# Fitting a minibinder to a DUF6188 family protein

The binder covered a face of β-strands, bordered by loops rich in aromatic and charged residues, on a DUF6188 family protein from Intrasporangium. All structures and outcomes described here were computed rather than measured.

Target sequence: MIPSLSDKVLEIAKLDFALMLWTEDNWQITLAGDAVIRRPDHVAERVDTTAQEDQPPESVRALIGRKITGLSVSDRGDLTLSLDDIVIECPVGVDYESWQLNGPRGEIIVCGPGGRLTEWGPRRD

Starting design, an 85-residue helical minibinder: MKWEELFEKLKEKLSKFLDKYGFDKKQKKAFIILLNRYLFAFENDNEDYKAEQFKKEAEKLMKDPEVKKKFKKLIKELIEEIENQ

Computed backbone of the complex, before any changes:
């Protein structure tokens, strides 16, 4: 089941072989596919998810402090993350996994090649 | 963030191995993402994703039979470092 993540605030955003995002309560969103950041009054920016950067581009840094307002996954496995008027899209790929969601209770949801979803966890307390 | 520091250390070790055997950026990315998943699973006590699952997925990505033997040794070392932190 896809978590809503609504109202959670992004604390960290970086490029580390994926667009990696963390919320303040330790959800991790890993976008390894062909991620695109769309912002009002900006040209859509394709994120280089093969990069490992100490100083990520401004479009990635701008995500820090933003509140998640929506998370959805299409029937094909395409992920859309909304941060108010900022939208991040990560389409499903054919050869490699495209995205992963990890939660503080050990939740793991992976979108594999072709949109196959696999889940592990959460841990029992 | 404790797991992030360990992730950086182990990522370097894995990257060095992959560079030695000529893996491209997309291949390296796929292996590094698996390392992140296992480390996350271990740090958050995921009951279903254990060392054996990580090993299975990592070995599935490693197609070259000659490199795979050496890779299995590396994977064992990575698991031991995570479990003995």
């Amino acid at each position: 089941m896809i978590p809503s993540l609504s109202d959670k605030v992004l604390e960290i955003a970086k490029l580390d072989f994926a667009l990696m995002l963390w919320t303040e309560d330790n959800w991790q969103i890993t976008l390894a596919g062909d991620a695109v950041i769309r912002r009002p009054d900006h040209v859509a920016e394709r994120v280089d998810t093969t990069a490992q950067e100490d100083q990520p581009p401004e479009s990635v840094r701008a995500l820090i402090g933003r509140k998640i307002t929506g998370l959805s996954v299409s029937d094909r496995g395409d992920l859309t993350l909304s941060l108010d008027d900022i939208v991040i899209e990560c389409p499903v790929g054919v050869d490699y996994e495209s995205w992963q969601l990890n939660g503080p209770r050990g939740e793991i949801i992976v979108c594999g090649p072709g949109g196959r979803l696999t889940e592990w966890g959460p841990r029992r307390d | 963030m404790k797991w992030e520091e360990l992730f950086e250390k182990l990522k370097e070790k894995l990257s060095k191995f992959l560079d030695k055997y000529g893996f491209d950026k997309k291949q390296k990315k796929a292996f590094i993402i698996l390392l992140n998943r296992y480390l996350f699973a271990f740090e958050n006590d995921n009951e279903d994703y254990k060392a054996e699952q990580f090993k299975k997925e990592a070995e599935k990505l490693m197609k070259d039979p000659e490199v795979k033997k050496k890779f299995k040794k590396l994977i064992k070392e990575l698991i031991e470092e995570i479990e003995n932190q």

Each trial altered the best design so far, and its mutations were carried forward only where stated. Mutated residues always belong to the binder, and their contact partners to the target.

## Helix 2 and the target's strands

Trial 1 combined K25E, K29R, R37E and E57D. K25 had touched T50, K29 had hydrogen-bonded to A32 and T49, R37 had formed a salt bridge with E97, and E57 had grazed W120. The variant's affinity was estimated to be lower than that of the starting design. E37 placed a negative charge beside E97, a plausible cause, although the T49 and T50 contacts also disappeared.

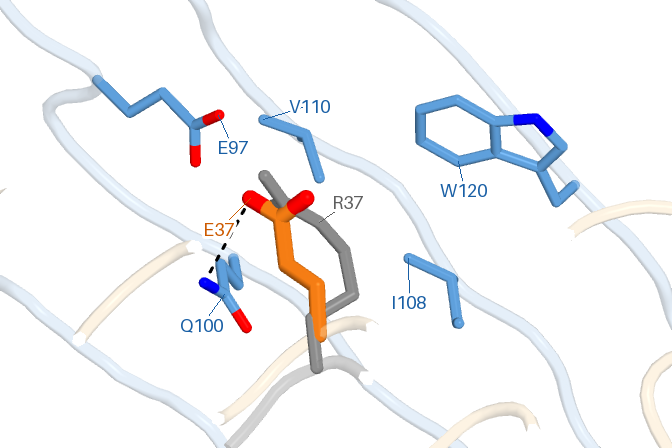
R37E near target E97 and Q100, with the old side chain gray, the new one orange and target residues blue. These views use one predicted model apiece and draw its polar contacts as dashes; the text counts only contacts that most of the models share.

Trial 2 made A30Y and F40Y. A30 had rested on Y96, and F40 on N102, G103 and G106. Variant and starting design were predicted to bind about equally. Y30 reached E97 and Y40 gained hydrogen bonds to the target backbone, which may only have repaid the cost of removing water from its hydroxyl.

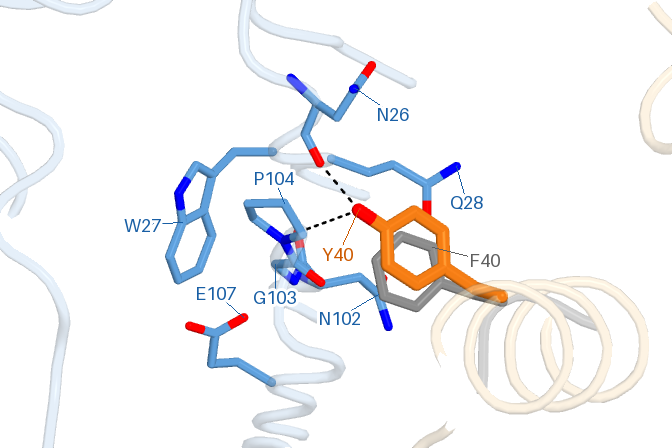
F40Y near target N26, Q28, N102 and G103.

Trial 3 made W3M and R37W. W3 had touched W22, while R37 had paired with E97 and hydrogen-bonded to Q100. In the model, the pair appeared to compromise binding severely. M3 lost contact, and W37 lay against E97, Q100 and V110 without either polar bond. A rigid, bulky ring probably suited this spot poorly.

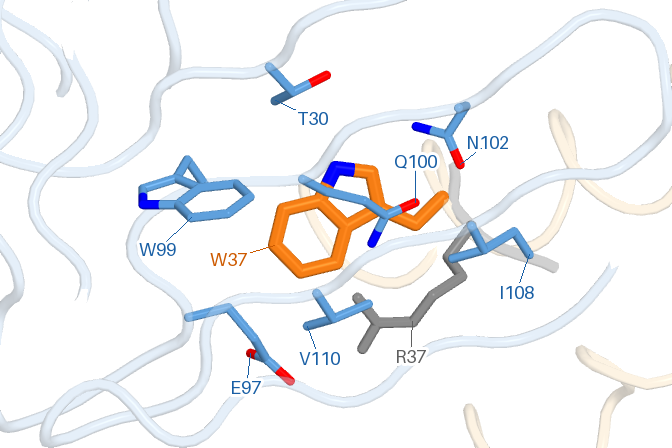
R37W near target E97, Q100 and V110.

Trial 4 made K28F and K29D. K28 had grazed F17, and K29 had lain on it while bonding to A32 and T49. These mutations were expected to leave the complex about as stable. D29 touched only T50, but F28 settled on F17, perhaps offsetting the lost bonds.

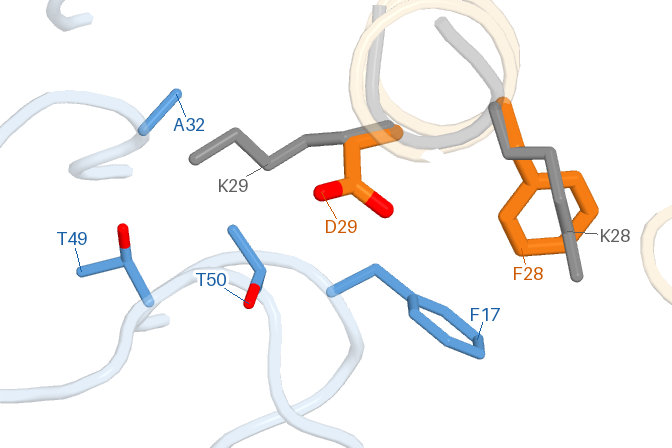
K28F and K29D near target F17, A32, T49 and T50.

## The binder's loop and flanking contacts

Trial 5 made K11E and D48F. K11 had formed a salt bridge with D16, and D48 had touched W120 and bonded to the G121 backbone. Predicted affinity seemed to remain intact. E11 faced the like charge of D16 but bonded to Q52, while F48 covered W120 and G121, so gains may have balanced losses.

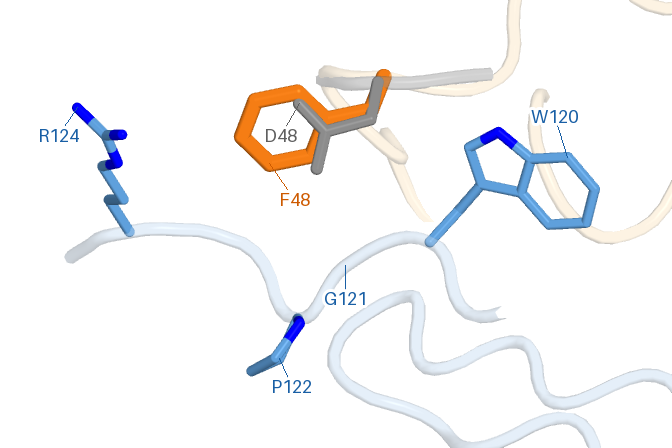
D48F near target W120 and G121.

Trial 6 made D48Q and Y49S. Both old residues had leaned on W120, and Y49 also on I108. Affinity was estimated to be far below that of the best design so far. Neither replacement held a contact, and the binder shifted on the target. Serine's inability to replace a large ring likely contributed.

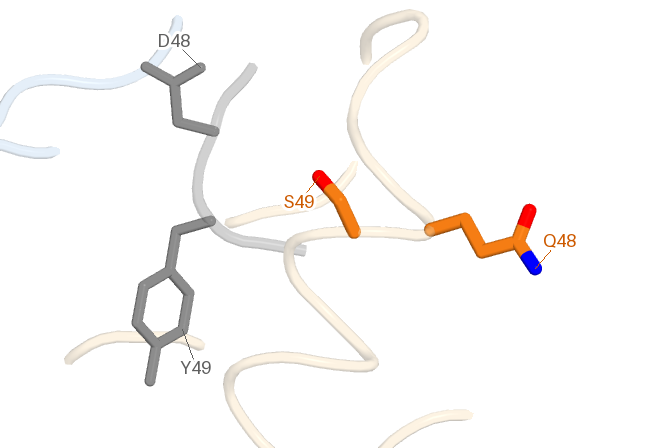
D48Q and Y49S, with the old binder superimposed on the new pose.

Trial 7 made D45L and E57D, at residues that had only brushed R123 and W120, respectively. Compared with the best design so far, the variant was predicted to bind much the same. L45 stayed marginal and D57 had no stable contact, suggesting that these peripheral positions contributed little.

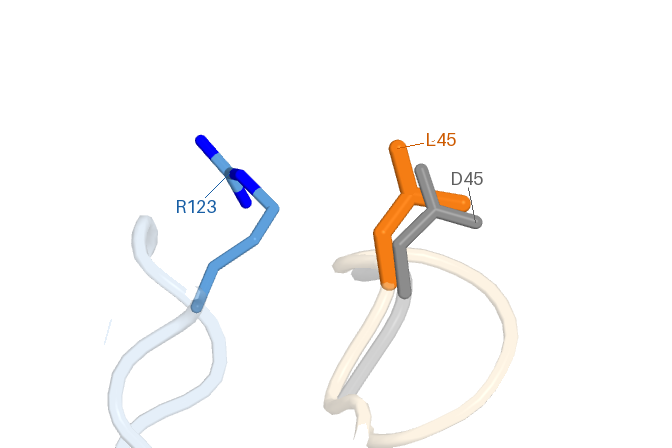
D45L near target R123.

## Helices 1 and 2 across the strands and loops

Trial 8 made M1P and R37T. M1 had no lasting contact, whereas R37 had reached E97, Q100, I108 and V110. In the calculations, the pair appeared to boost binding, and both mutations were kept. T37 gave up the salt bridge but still bonded to Q100 and touched I108, which binder F40 now met too. Given the glutamate and tryptophan results, a small, uncharged polar residue probably fitted best here.

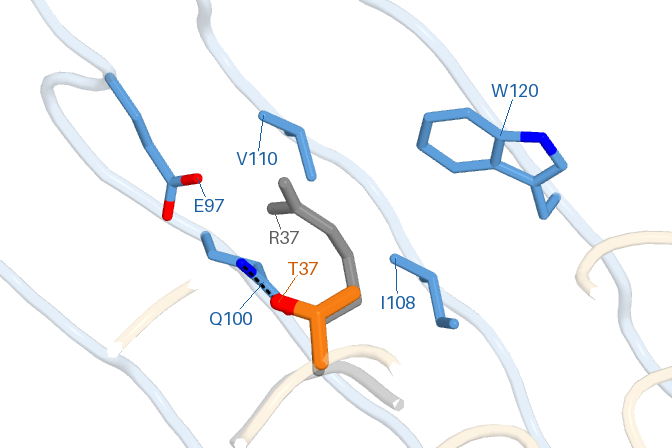
R37T near target E97, Q100 and I108.

Trial 9 made K11T and Q27M. K11 had paired with D16, and Q27 had skimmed Y96. The mutations were expected to weaken the complex. M27 remained peripheral and T11 lost contact. Unlike E11 earlier, threonine found no substitute partner, which may explain the difference.

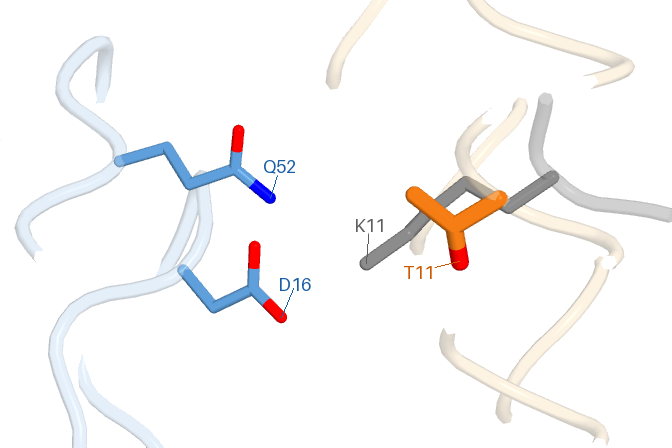
K11T near target D16 and Q52.

Trial 10 made K29R and N44H. K29 had engaged F17, A32 and T49, and the N44 backbone had bonded to R123. The pair seemed to enhance predicted affinity and was carried forward. R29 retained most of lysine's contacts, while H44 kept its backbone bond and added contact with G106. K29R had also appeared in trial 1, suggesting that its companions caused that decline.

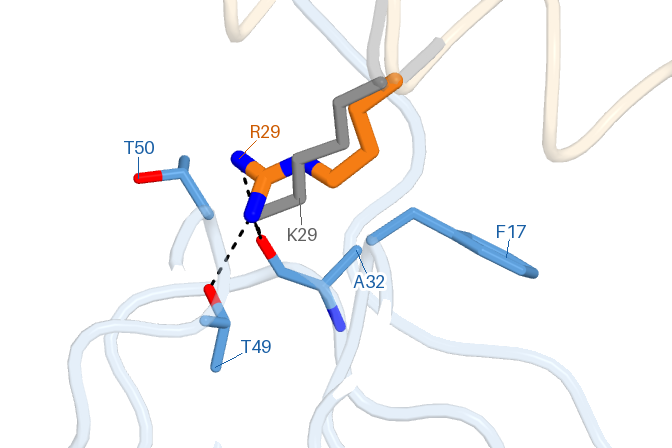
K29R near target F17, A32 and T49.

Trial 11 made R29K and D48N. R29 had bonded to A32 and T49, and D48 to G121. The variant's affinity was estimated to be lower than that of the best design so far. K29 regained a bond to the T49 backbone, while N48 stayed on W120 but lost G121. That loss, the reversion or both could have been responsible.

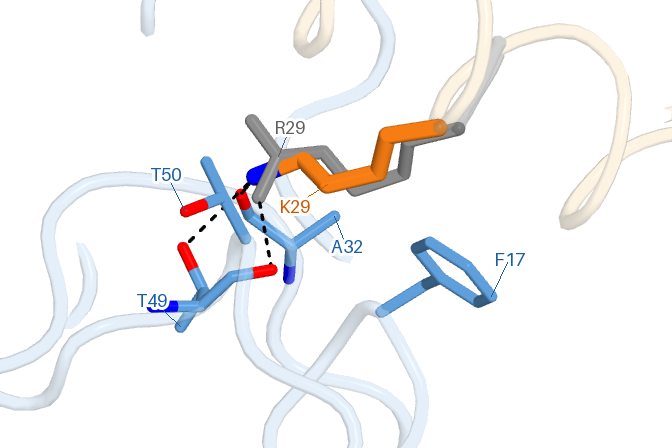
R29K near target F17, A32 and T49.

Trial 12 made I33V and L39M. I33 had rested on F17, while L39 had no regular partner. The variant and the best design so far were modelled as binding similarly. V33 touched T30 instead and M39 remained unengaged, consistent with tolerance of conservative hydrophobic swaps.

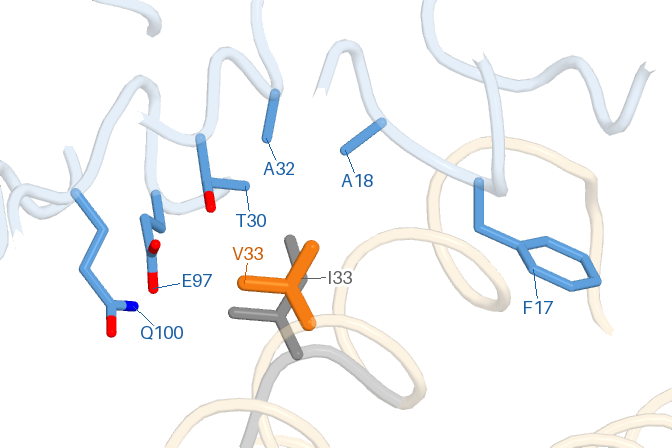
I33V near target F17 and T30.

## Around target W120

Trial 13 made A41Y and N46V. A41 had grazed I108, and N46 had hydrogen-bonded to the backbones of G106 and W120. In the model, this appeared to compromise binding greatly. Y41 gained contacts with I108 and W120, but V46 merely touched G106. Valine's side chain cannot form hydrogen bonds, and tyrosine may also have crowded binder T37, which lost I108.

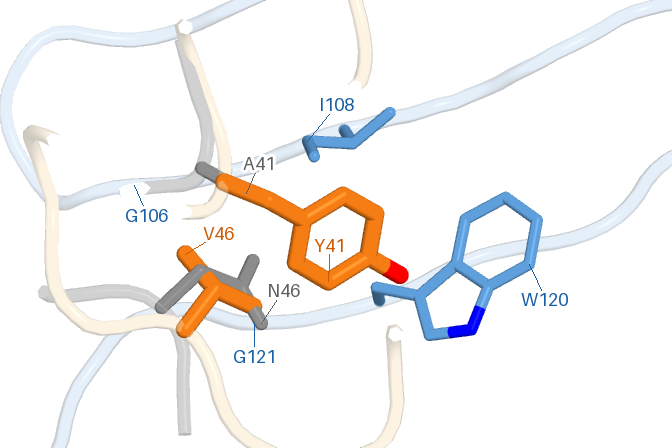
A41Y and N46V near target G106, I108 and W120.

Trial 14 made K25S and D48V. K25 had lain against T50, and D48 had engaged W120 and G121. The pair was expected to weaken the complex. S25 scarcely reached T50, and V48 kept only W120. As with asparagine, the G121 bond vanished without the broader coverage that may have compensated in phenylalanine.

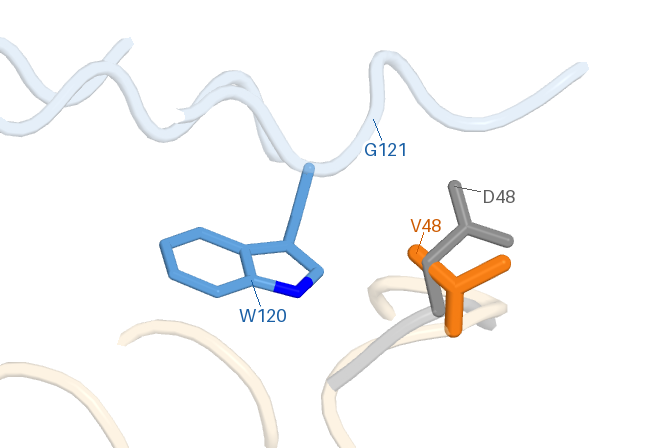
D48V near target W120 and G121.

Trial 15 combined F7K, H44N, E47P and Q53D, whose original side chains had touched F17, G106, R124 and W120, respectively. Together they seemed to leave computed affinity intact. The contacts with F17, G106 and W120 faded, but P47 nestled along G121 through R124, possibly making up the difference.

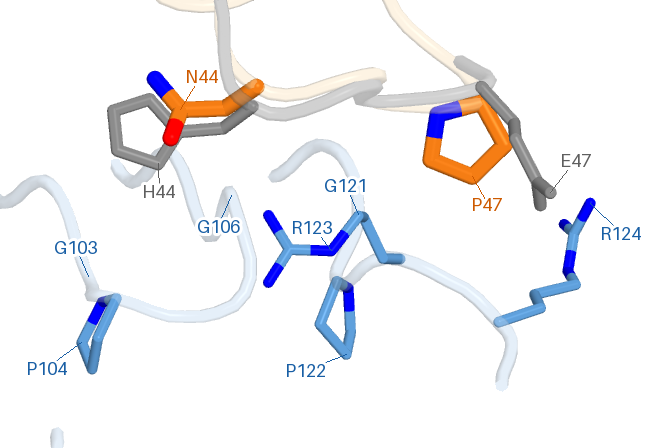
H44N and E47P near target G106 and G121 through R124.

## Around target D16 and F17

Trial 16 combined F7Y, Q27E, N36K and I75L. F7 and N36 had touched F17, Q27 had brushed Y96, and I75 had no lasting contact. Affinity was estimated to be higher than that of the best design so far, and all four were kept. Y7 hydrogen-bonded to D16, while K36 formed a salt bridge with D16, bonded to its backbone and touched M20. E27 and L75 gained nothing, so complementing this aspartate was the likely benefit.

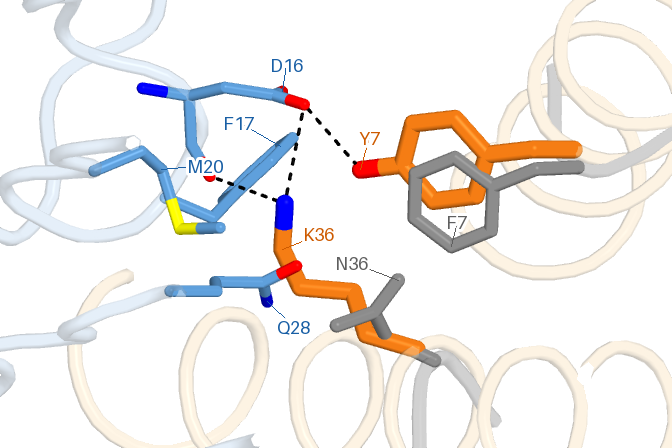
F7Y and N36K near target D16, F17 and M20.

Trial 17 combined E4P, Y7E, R29I and A41N. E4 had no stable partner by then, Y7 had bonded to D16, R29 had bonded to A32 and T49, and A41 had grazed I108. Against the best design so far, the variant was predicted to bind far more weakly. E7 brought like charge to D16, and I29 touched F17 and T50 without hydrogen bonds. These changes probably outweighed N41's new bond to N102, and proline may also have disturbed helix 1.

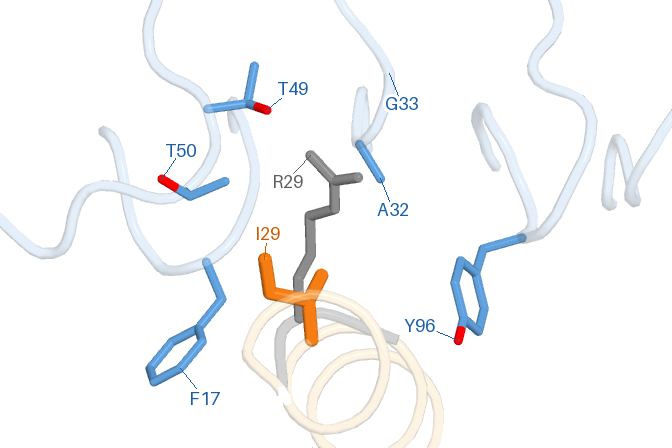
R29I near target F17, A32, T49 and T50.

## What the target's surface wants

The best design overall came from trial 16 and carried M1P, F7Y, Q27E, K29R, N36K, R37T, N44H and I75L. It was predicted to bind far better than the start, with a confidently modelled interface.

Final sequence: PKWEELYEKLKEKLSKFLDKYGFDKKEKRAFIILLKTYLFAFEHDNEDYKAEQFKKEAEKLMKDPEVKKKFKKLLKELIEEIENQ

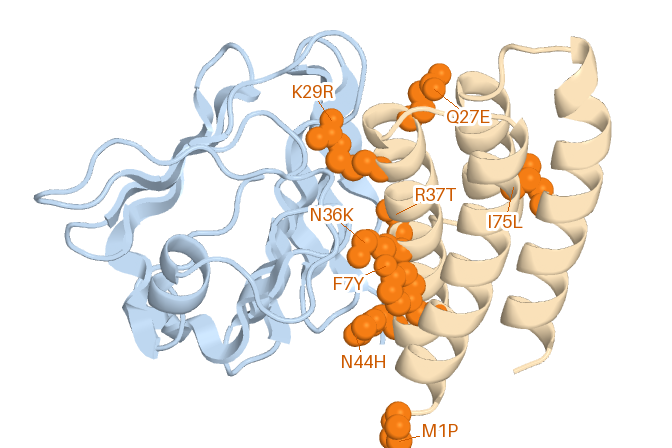
The final complex, with the target pale blue, the binder pale orange and side chains that differ from the start as orange spheres.

Because mutations always came in groups, preferences at single positions remain inferences. Around target D16, the predictions favored hydrogen-bond donors and positive charge, supplied by binder Y7, K11 and K36. Nearby, they favored a long donor such as R29, lying on F17 and reaching A32 and T49. Over the strands, they favored small, polar T37 against Q100, with aromatic F40 on I108. At target W120, they favored binder N46 and D48 bonding to the target backbone, alongside the ring of Y49.

The predictions argued against acidic or bulky aromatic residues at binder position 37, shrinking Y49, and giving up polar bonds at positions 11, 29, 46 or 48 without compensating contacts. Both variants that enlarged binder A41 also fared much worse, though each carried other plausible liabilities.